# Mutating a minibinder against a YdhG-like protein

The target is a YdhG-like domain-containing protein from Bacteroidota.

Target sequence: MNSLDNITMRSVDEYIESLPDERKKICEIARELILTNVPGIEEKLSFKIPFYHYFGMFMYLNNTKEGVDVAFCRGKDLLEEFPQLNIKKRAAIATITIQTKNDIAKLNLRELIVAAAAWNEEAKRLKIPMIKSSRSNQ

Starting binder: DDDDEEERRLLRRLLGLREEYPEEFPRSRAEIRAMVAAEPTPRERRRLIRRLIRELEARVMYAEIRESLQ

Backbone model:
Amino acid sequence: MNSLDNITMRSVDEYIESLPDERKKICEIARELILTNVPGIEEKLSFKIPFYHYFGMFMYLNNTKEGVDVAFCRGKDLLEEFPQLNIKKRAAIATITIQTKNDIAKLNLRELIVAAAAWNEEAKRLKIPMIKSSRSNQ
Amino acid sequence: DDDDEEERRLLRRLLGLREEYPEEFPRSRAEIRAMVAAEPTPRERRRLIRRLIRELEARVMYAEIRESLQ
């Protein structure tokens, strides 16, 4: 504990290892689902959190007081199929907050990740913007 | 012609996004128009407007991420 203040997190591995046991397990499960189900995904530590690029901004994992947020950067477009997503007042990013690893099975997370990846690829190909203006001329 | 229509469409999108997210884009309408007018060709004008749209969209996304991190 004494040396933790001097450690700069440089990787997703270091971020996850720094978490309390339950949060670490949740992040490890979510990370594994992302990496195994989205071939060609790019993983980096950005904004000091695990951040995923796949045809643009895709997902991130964020440990919060309420739990681990699993965020989908085009999540607004997924709300109809995946009502477990929470958009709040955001323009695009929708999240699921996971409090225990046992809650993951109820969330259909694998299917959501696969659908989100397919949509990112399709939206990029069709040049669909992540942020939609209410005053769009289209 | 086609180039003029596309420029107007892009500019309308940029100005509309700016109006909706003014805190994320520090440039005024007048500044945007001046920047566009200073470009020497229609192709460069459209390129500039597309770049500004991408920058604004990115800033909105970054703001949402930062808010999530609080």
């Amino acid at each position: 504990m004494n040396s933790l203040d001097n450690i700069t997190m440089r990787s997703v591995d270091e971020y996850i290892e720094s978490l309390p046991d339950e949060r670490k397990k949740i992040c490890e499960i979510a990370r594994e689902l992302i990496l195994t189900n989205v071939p060609g995904i790019e993983e980096k530590l950005s904004f000091k959190i695990p951040f995923y690029h796949y045809f643009g901004m895709f997902m991130y994992l964020n440990n919060t007081k309420e739990g681990v947020d699993v965020a989908f950067c085009r999540g607004k477009d997924l709300l109809e199929e995946f009502p477990q997503l929470n958009i709040k007042k955001r323009a695009a990013i929708a999240t699921i907050t996971i409090q225990t690893k046992n809650d993951i099975a109820k969330l259909n997370l694998r299917e959501l990740i696969v659908a989100a990846a397919a949509w990112n690829e399709e939206a990029k190909r069709l040049k669909i913007p992540m942020i939609k203006s209410s005053r769009s001329n289209q | 012609d086609d180039d003029d229509e596309e420029e107007r469409r892009l500019l309308r999108r940029l100005l509309g996004l700016r109006e909706e997210y003014p805190e994320e884009f520090p440039r005024s309408r007048a500044e945007i128009r001046a920047m566009v007018a200073a470009e020497p060709t229609p192709r460069e004008r459209r390129r500039l407007i597309r770049r500004l749209i991408r920058e604004l969209e990115a800033r909105v996304m970054y703001a949402e991420i930062r808010e999530s991190l609080q």

Every structure and outcome here comes from computational prediction, with no affinity measured.

1. Problem: Which predicted bin does V60T+S68R belong in: stronger binder, weaker binder or no change? Solution: Much weaker binder. In the baseline (the best design so far), V60 on the binder's helix 3 rests against target I131, while S68 hydrogen-bonds to target Y60. The variant has no reliable bound structure. Arginine may be too bulky for serine's spot, or threonine too polar for valine's.

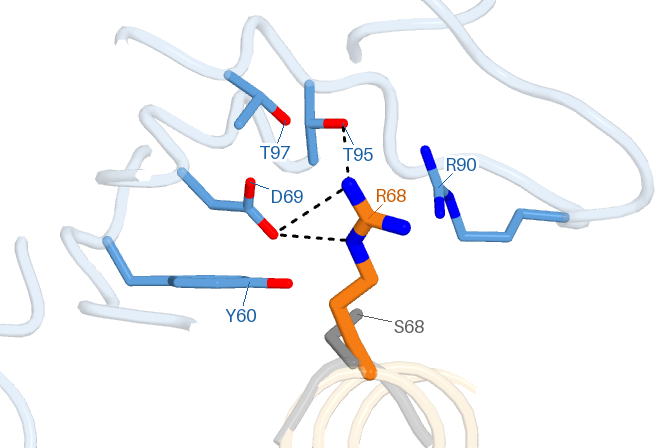
S68R near target Y60, D69 and R90, with the old side chain gray, the new one orange and target residues blue. Only one of the repeated predictions is pictured each time, with dashes for its possible hydrogen bonds; the description keeps to bonds found in a majority of the models.

2. Problem: Would M61R+Y62I be a step backward? Solution: Yes, predicted binding worsens sharply. On helix 3, the binder's M61 nestles among target M57, C73, A92, I93, M130 and I131, and its Y62 meets target F47 and M57. No convincing complex emerges after the change. Burying a charge in methionine's greasy surroundings is the likeliest cost, though losing the tyrosine ring may contribute.

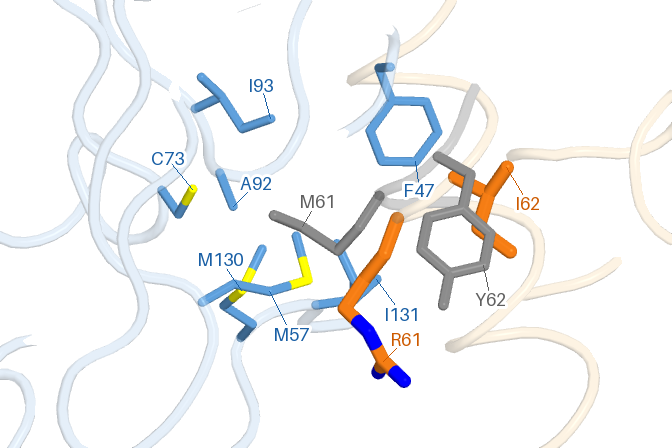
M61R+Y62I with target F47, M57, I93 and M130.

3. Problem: What would you expect from Y21N+L69E? Solution: Expect far weaker binding. Y21, in a binder loop, leans on target I131, and L69, late in helix 3, touches target I49 and N62. The variant's placement is too uncertain to read contacts from. A glutamate beside an isoleucine plausibly trades hydrophobic packing for a poorly hydrated charge.

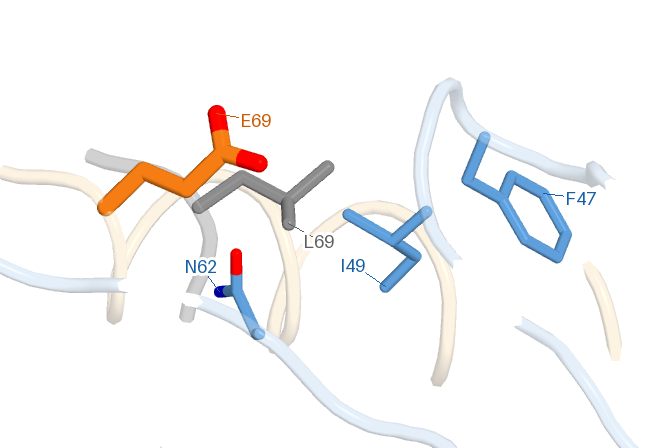
L69E beside target F47, I49 and N62.

4. Problem: Could you tell me whether R13Q+L17E is likely to hurt the interaction? Solution: Yes, it is predicted to hurt. On helix 1, Q13 keeps arginine's contact with target P129 but drops its hydrogen bond to the target's I131 backbone. E17 reaches target R135, whereas leucine only grazed I131 and S133. Binder E20 and Y21 also lose contacts, suggesting that this part of the binder sits less snugly.

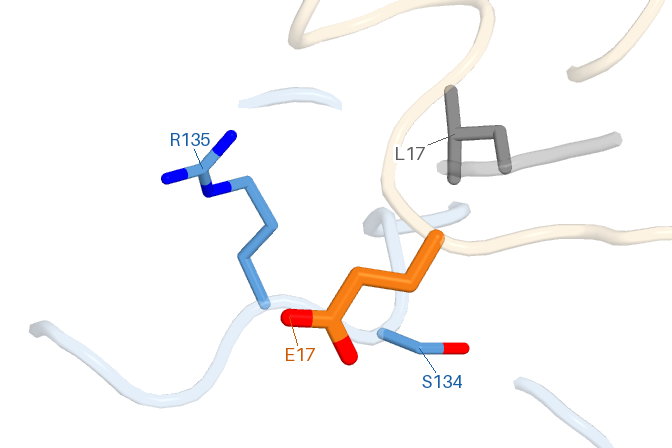
L17E near target S134 and R135, with the old binder overlaid on the new pose.

5. Problem: Is predicted binding better after E57I+E64Y, or not? Solution: No, it's worse. Binder E64, on helix 3, hydrogen-bonds to the backbone of target A91, A92 and I93. Tyrosine lies against target A91 and I131 but makes none of those bonds, and binder I57 only brushes the I131 that glutamate rested on. The target loop probably needs a carboxylate, whose oxygens can accept several hydrogen bonds.

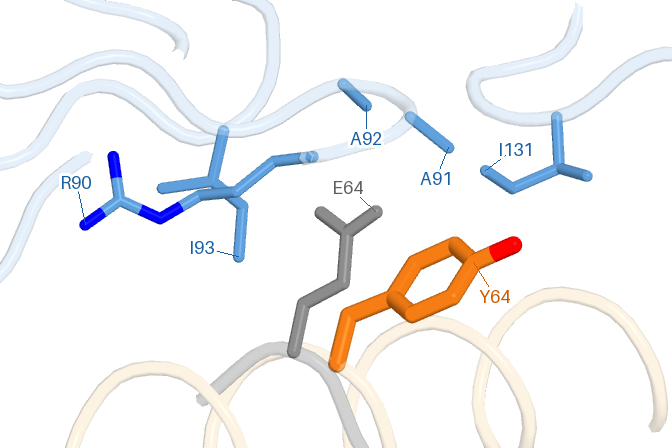
E64Y beside target R90, A91, A92, I93 and I131.

6. Problem: Sort R9Y+E64I by prediction: stronger, weaker or unchanged? Solution: Much weaker, with no dependable binding arrangement. Binder R9, on helix 1, has no lasting target contact to lose, so suspicion falls on position 64. An isoleucine side chain cannot hydrogen-bond to the target loop at all.

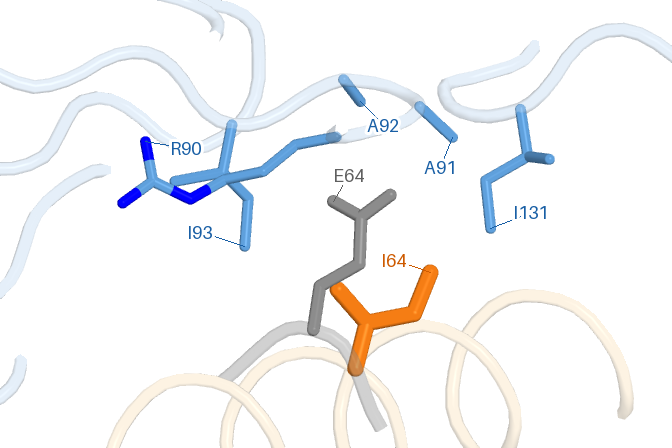
E64I against the target loop from R90 to I93.

7. Problem: Would E20H+Y21V set this binder back? Solution: No, the prediction is more like standing still. On helix 1, H20 exchanges glutamate's hydrogen bonds to target S133 and S134 for one to the K132 backbone. Binder V21 lets go of target I131, but H20 and L17 now cover it. These trades may cancel, and the baseline stays.

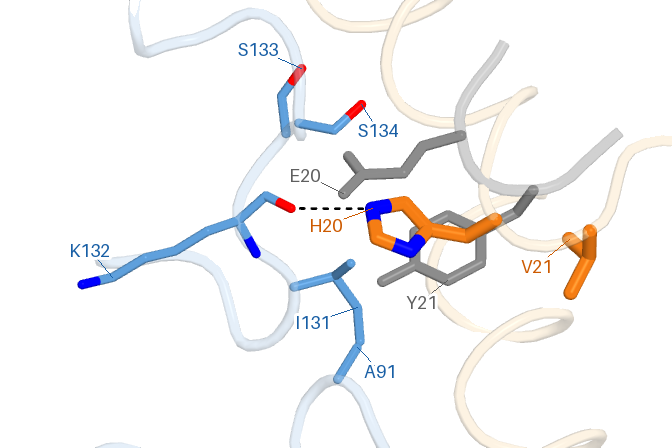
E20H+Y21V near target I131 through S134, with the old binder overlaid on the new pose.

8. Problem: What should we expect from E57N+I65M? Solution: Expect weaker binding. On helix 3, M65 retains isoleucine's contacts with target F47, F51 and Y60 but misses I93. Binder N57 gains hydrogen bonds to the backbone of target M130 and I131, while binder R13 loses its hold on that loop. Flexible methionine may fit the aromatic patch less well than branched isoleucine.

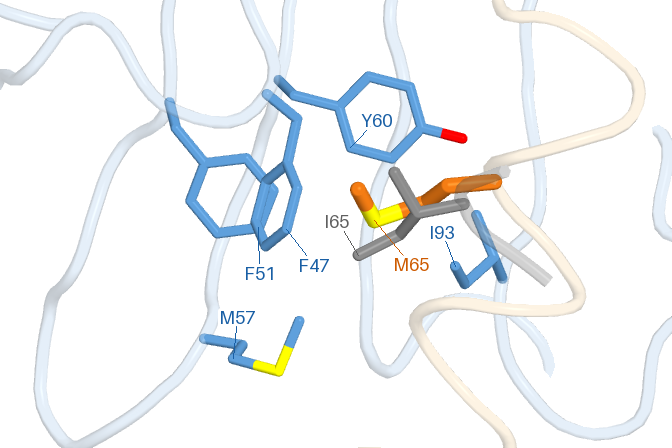
I65M among target F47, F51, Y60 and I93.

9. Problem: Is Y62R+I65M likely to harm the interaction? Solution: Yes, it likely does. Binder R62 still touches target F47 but gives up M57, and binder M65 again misses target I93. Two setbacks sharing I65M make it a suspect, although putting a charge on this hydrophobic face of helix 3 could also cost something.

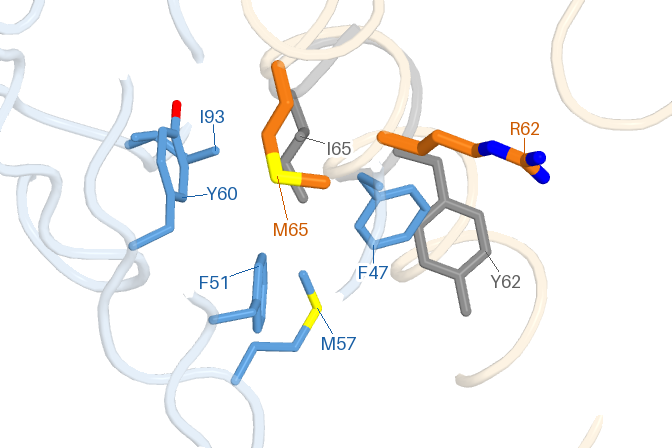
Y62R+I65M facing target F47, F51, M57, Y60 and I93.

10. Problem: Does E57K+L69I improve predicted binding? Solution: No, it's worse. Binder I69 contacts target F47 in place of I49. Binder K57 reaches target P129, while binder R13 loses both P129 and I131. Perhaps the two positive side chains compete for that loop, though the altered shape at position 69 may matter too.

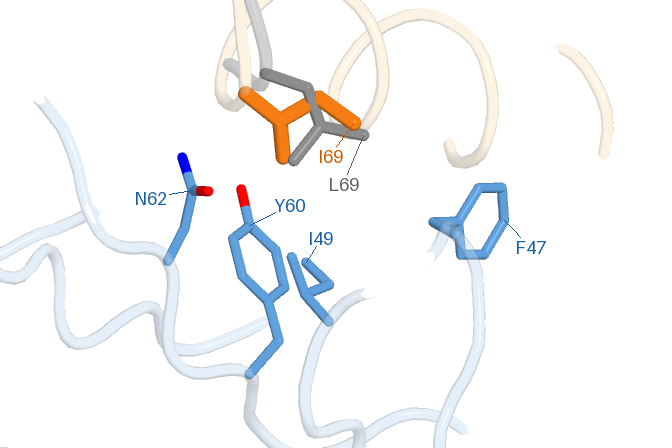
L69I near target F47, I49, Y60 and N62.

11. Problem: Where does the prediction put R13E+G16S: stronger, weaker or no change? Solution: Essentially no change, so the baseline stays. On helix 1, E13 hydrogen-bonds to the backbone of target S133 instead of I131, and S16 makes only glancing contact where glycine had no steady partner. Binder E57 picks up target P129. Arginine's contacts seem replaceable.

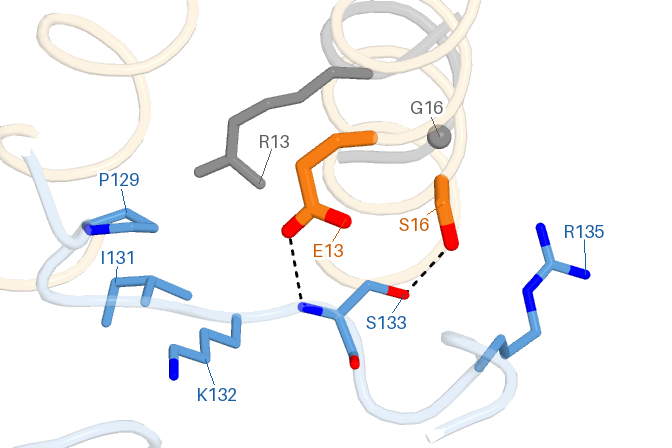
R13E+G16S near target P129, I131, S133 and R135.

12. Problem: Would E20D+Y21H be a step backward? Solution: No, a predicted step forward, and both mutations enter the baseline. Binder D20 keeps the hydrogen bond to the backbone of target S134 and adds one to its side chain, while H21 only skims target A91 and I131. The shorter acid may suit this serine-rich stretch, though neither mutation is tried alone.

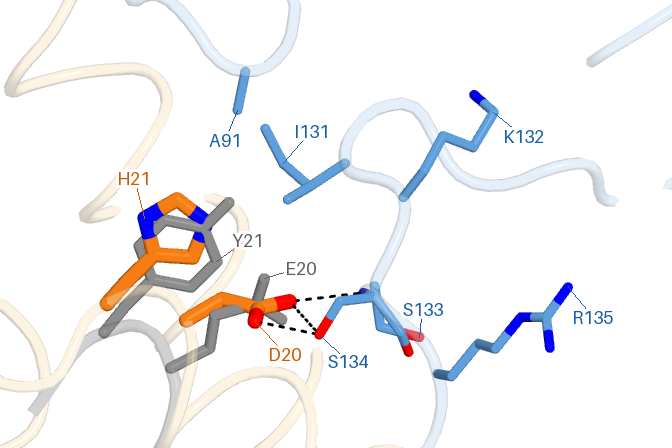
E20D+Y21H beside target A91, I131, S133 and S134.

13. Problem: What would you expect if V60I+E64Q were applied? Solution: Expect weaker binding than the new baseline. Binder I60 meets target I131 just as valine does. Binder Q64 keeps the backbone hydrogen bond to target A91 but loses those to A92 and I93. Glutamine swaps an accepting oxygen for a donating NH2 and removes the charge, which probably suits this loop poorly.

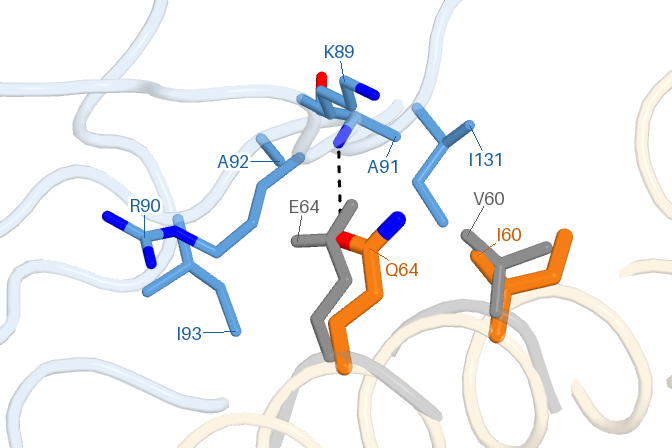
V60I+E64Q near target R90, A91, A92, I93 and I131.

14. Problem: Might R12Q+S68D hurt the interaction? Solution: No, predicted binding stays about the same, and neither mutation is kept. Binder position 12, on helix 1, has no steady partner before or after. Binder D68 preserves the hydrogen bonds to target Y60 and N62 and adds a salt bridge with R90. The contacts don't explain why that brings no gain.

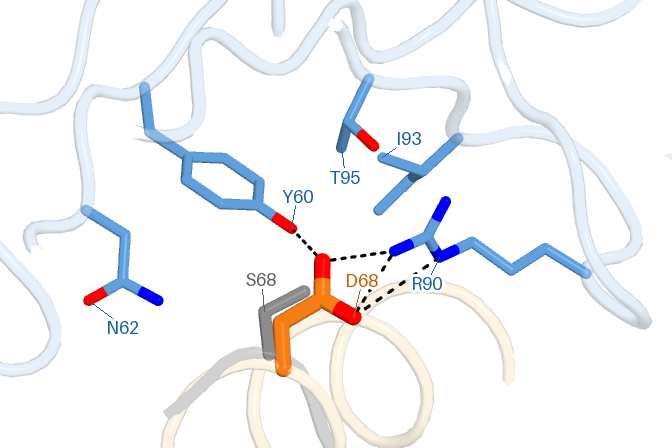
S68D among target Y60, N62 and R90.

15. Problem: Is binding better after V60I+E64D, or not? Solution: Better, says the prediction, and both mutations join the baseline. Binder D64 preserves the backbone hydrogen bonds to target A91, A92 and I93, I60 stays on target I131, and binder E67 now reaches target R90. Variant 13 differs only at position 64, so aspartate is favored over glutamine there. The gain over the previous baseline could come from either mutation.

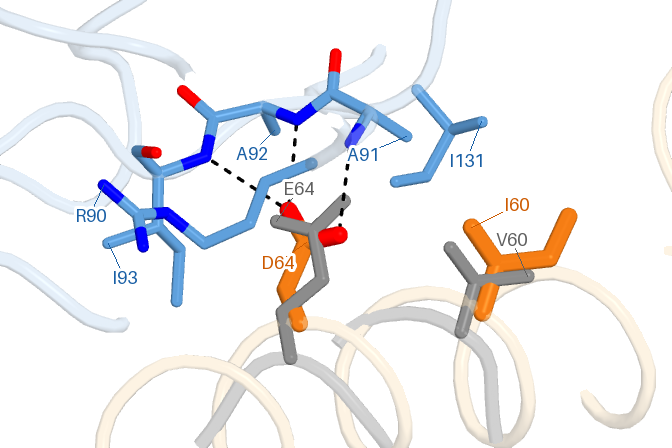
V60I+E64D with target R90, A91, A92, I93 and I131.

16. Problem: Which predicted bin fits R12Q+D64I: stronger, weaker or unchanged? Solution: Far weaker. Binder I64 touches only target I93 and forfeits the loop's hydrogen bonds, while binder S68 loses its bond to target Y60. Binder position 12 is marginal either way, and R12Q appeared in the neutral variant 14, so the missing carboxylate is the probable cause.

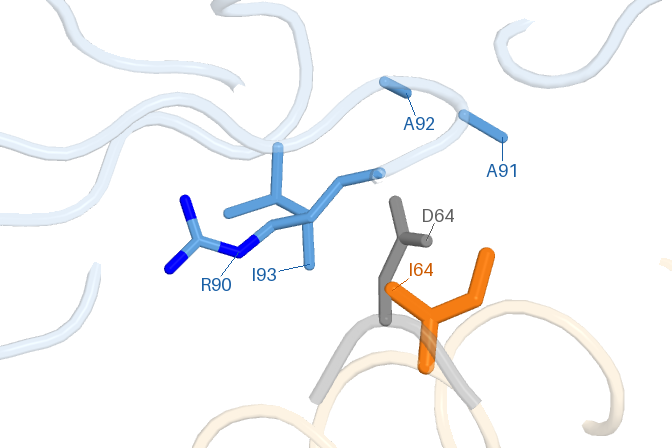
D64I beside target R90, A91, A92 and I93.

17. Problem: Would D20Y+Y62V move the binder backward? Solution: Yes, predicted binding worsens. Binder Y20 spreads across target A91, I131, S134 and R135 and makes backbone hydrogen bonds, but loses aspartate's bonds to the serine side chains. Binder V62 still meets target F47, with less surface to offer. Either loss could outweigh the broader contact.

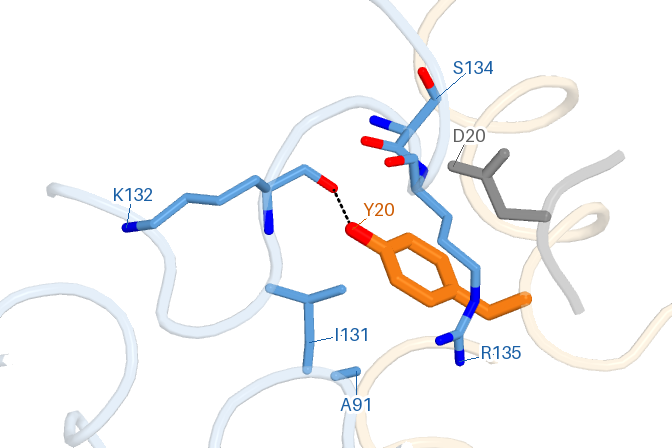
D20Y near target I131, K132, S134 and R135, with the old binder overlaid on the new pose.

18. Problem: What do you expect from L17M+S68G? Solution: Expect weaker binding. Binder M17 adds target I131 to leucine's contact with S133. G68 keeps its backbone hydrogen bond to target N62 but has no side chain to engage target Y60. That loss, along with glycine's tendency to loosen helices, is the likelier explanation.

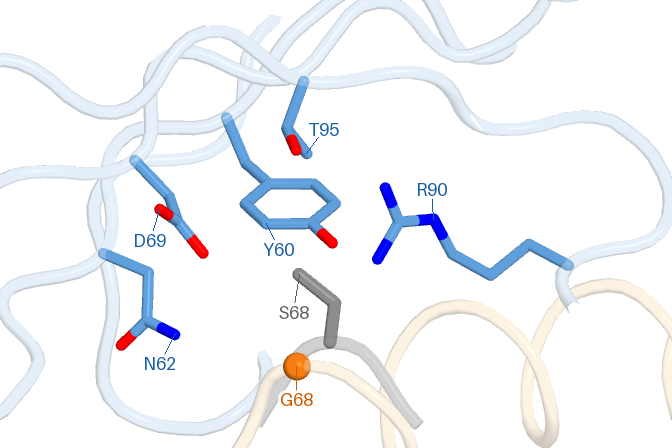
S68G near target Y60, N62 and R90.

19. Problem: Could you say whether L17H+D20W is likely to hurt? Solution: Yes, it likely hurts a great deal. Binder H17 contacts target I131 and S133, but W20 finds no steady partner, abandoning aspartate's hydrogen bonds to target S133 and S134. Tryptophan is probably too bulky for this polar spot, though the histidine may share the blame.

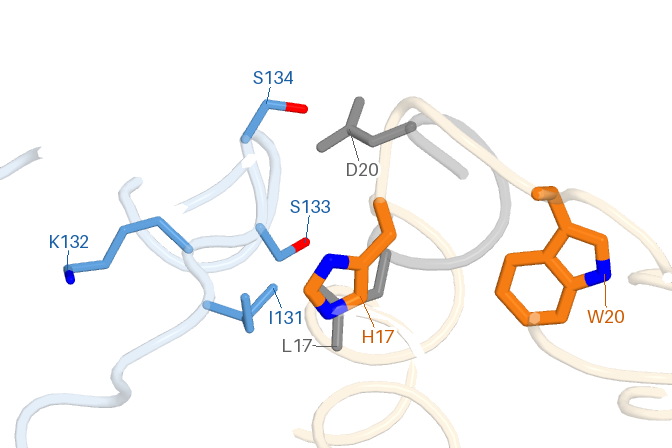
L17H+D20W beside target I131, K132, S133 and S134.

The best design is variant 15, carrying E20D+Y21H+V60I+E64D. It forms a confidently modelled interface and is predicted to bind far better than the starting design.

Final binder: DDDDEEERRLLRRLLGLREDHPEEFPRSRAEIRAMVAAEPTPRERRRLIRRLIRELEARIMYADIRESLQ

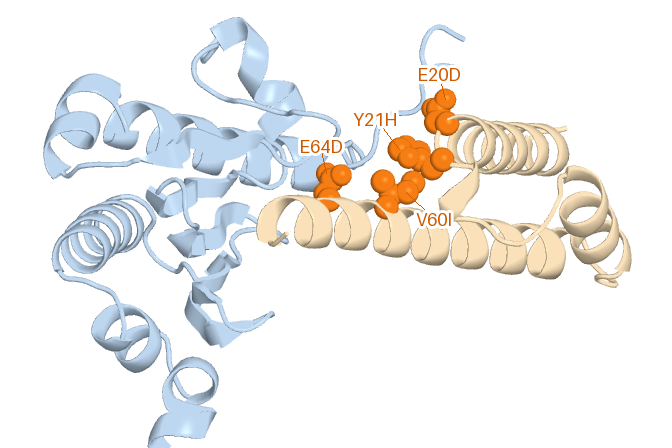
The final complex, with the target pale blue, the binder pale orange and side chains that differ from the start as orange spheres.

So what does this target want? The predictions most clearly favor an acid at binder position 64, hydrogen-bonding to the backbone of target A91, A92 and I93. Aspartate and glutamate both make those bonds, while every variant with glutamine, tyrosine or isoleucine there does worse.

Around that anchor, they favor a hydrophobic face on helix 3: binder I60 on target I131, M61 against M57, I93 and M130, Y62 and I65 against F47, and L69 on I49. Binder position 68 suits a small polar side chain, serine or aspartate, that can hydrogen-bond to target Y60. On helix 1, the favored design places D20 against target S133 and S134 and pairs E19 with target R135, while binder positions 13 and 21 look more forgiving.

The predictions argue against charges at binder positions 61, 62 and 69, methionine at 65, arginine or glycine at 68, and tyrosine or tryptophan at 20. Because the mutations come in pairs, these warnings about single positions remain inferences.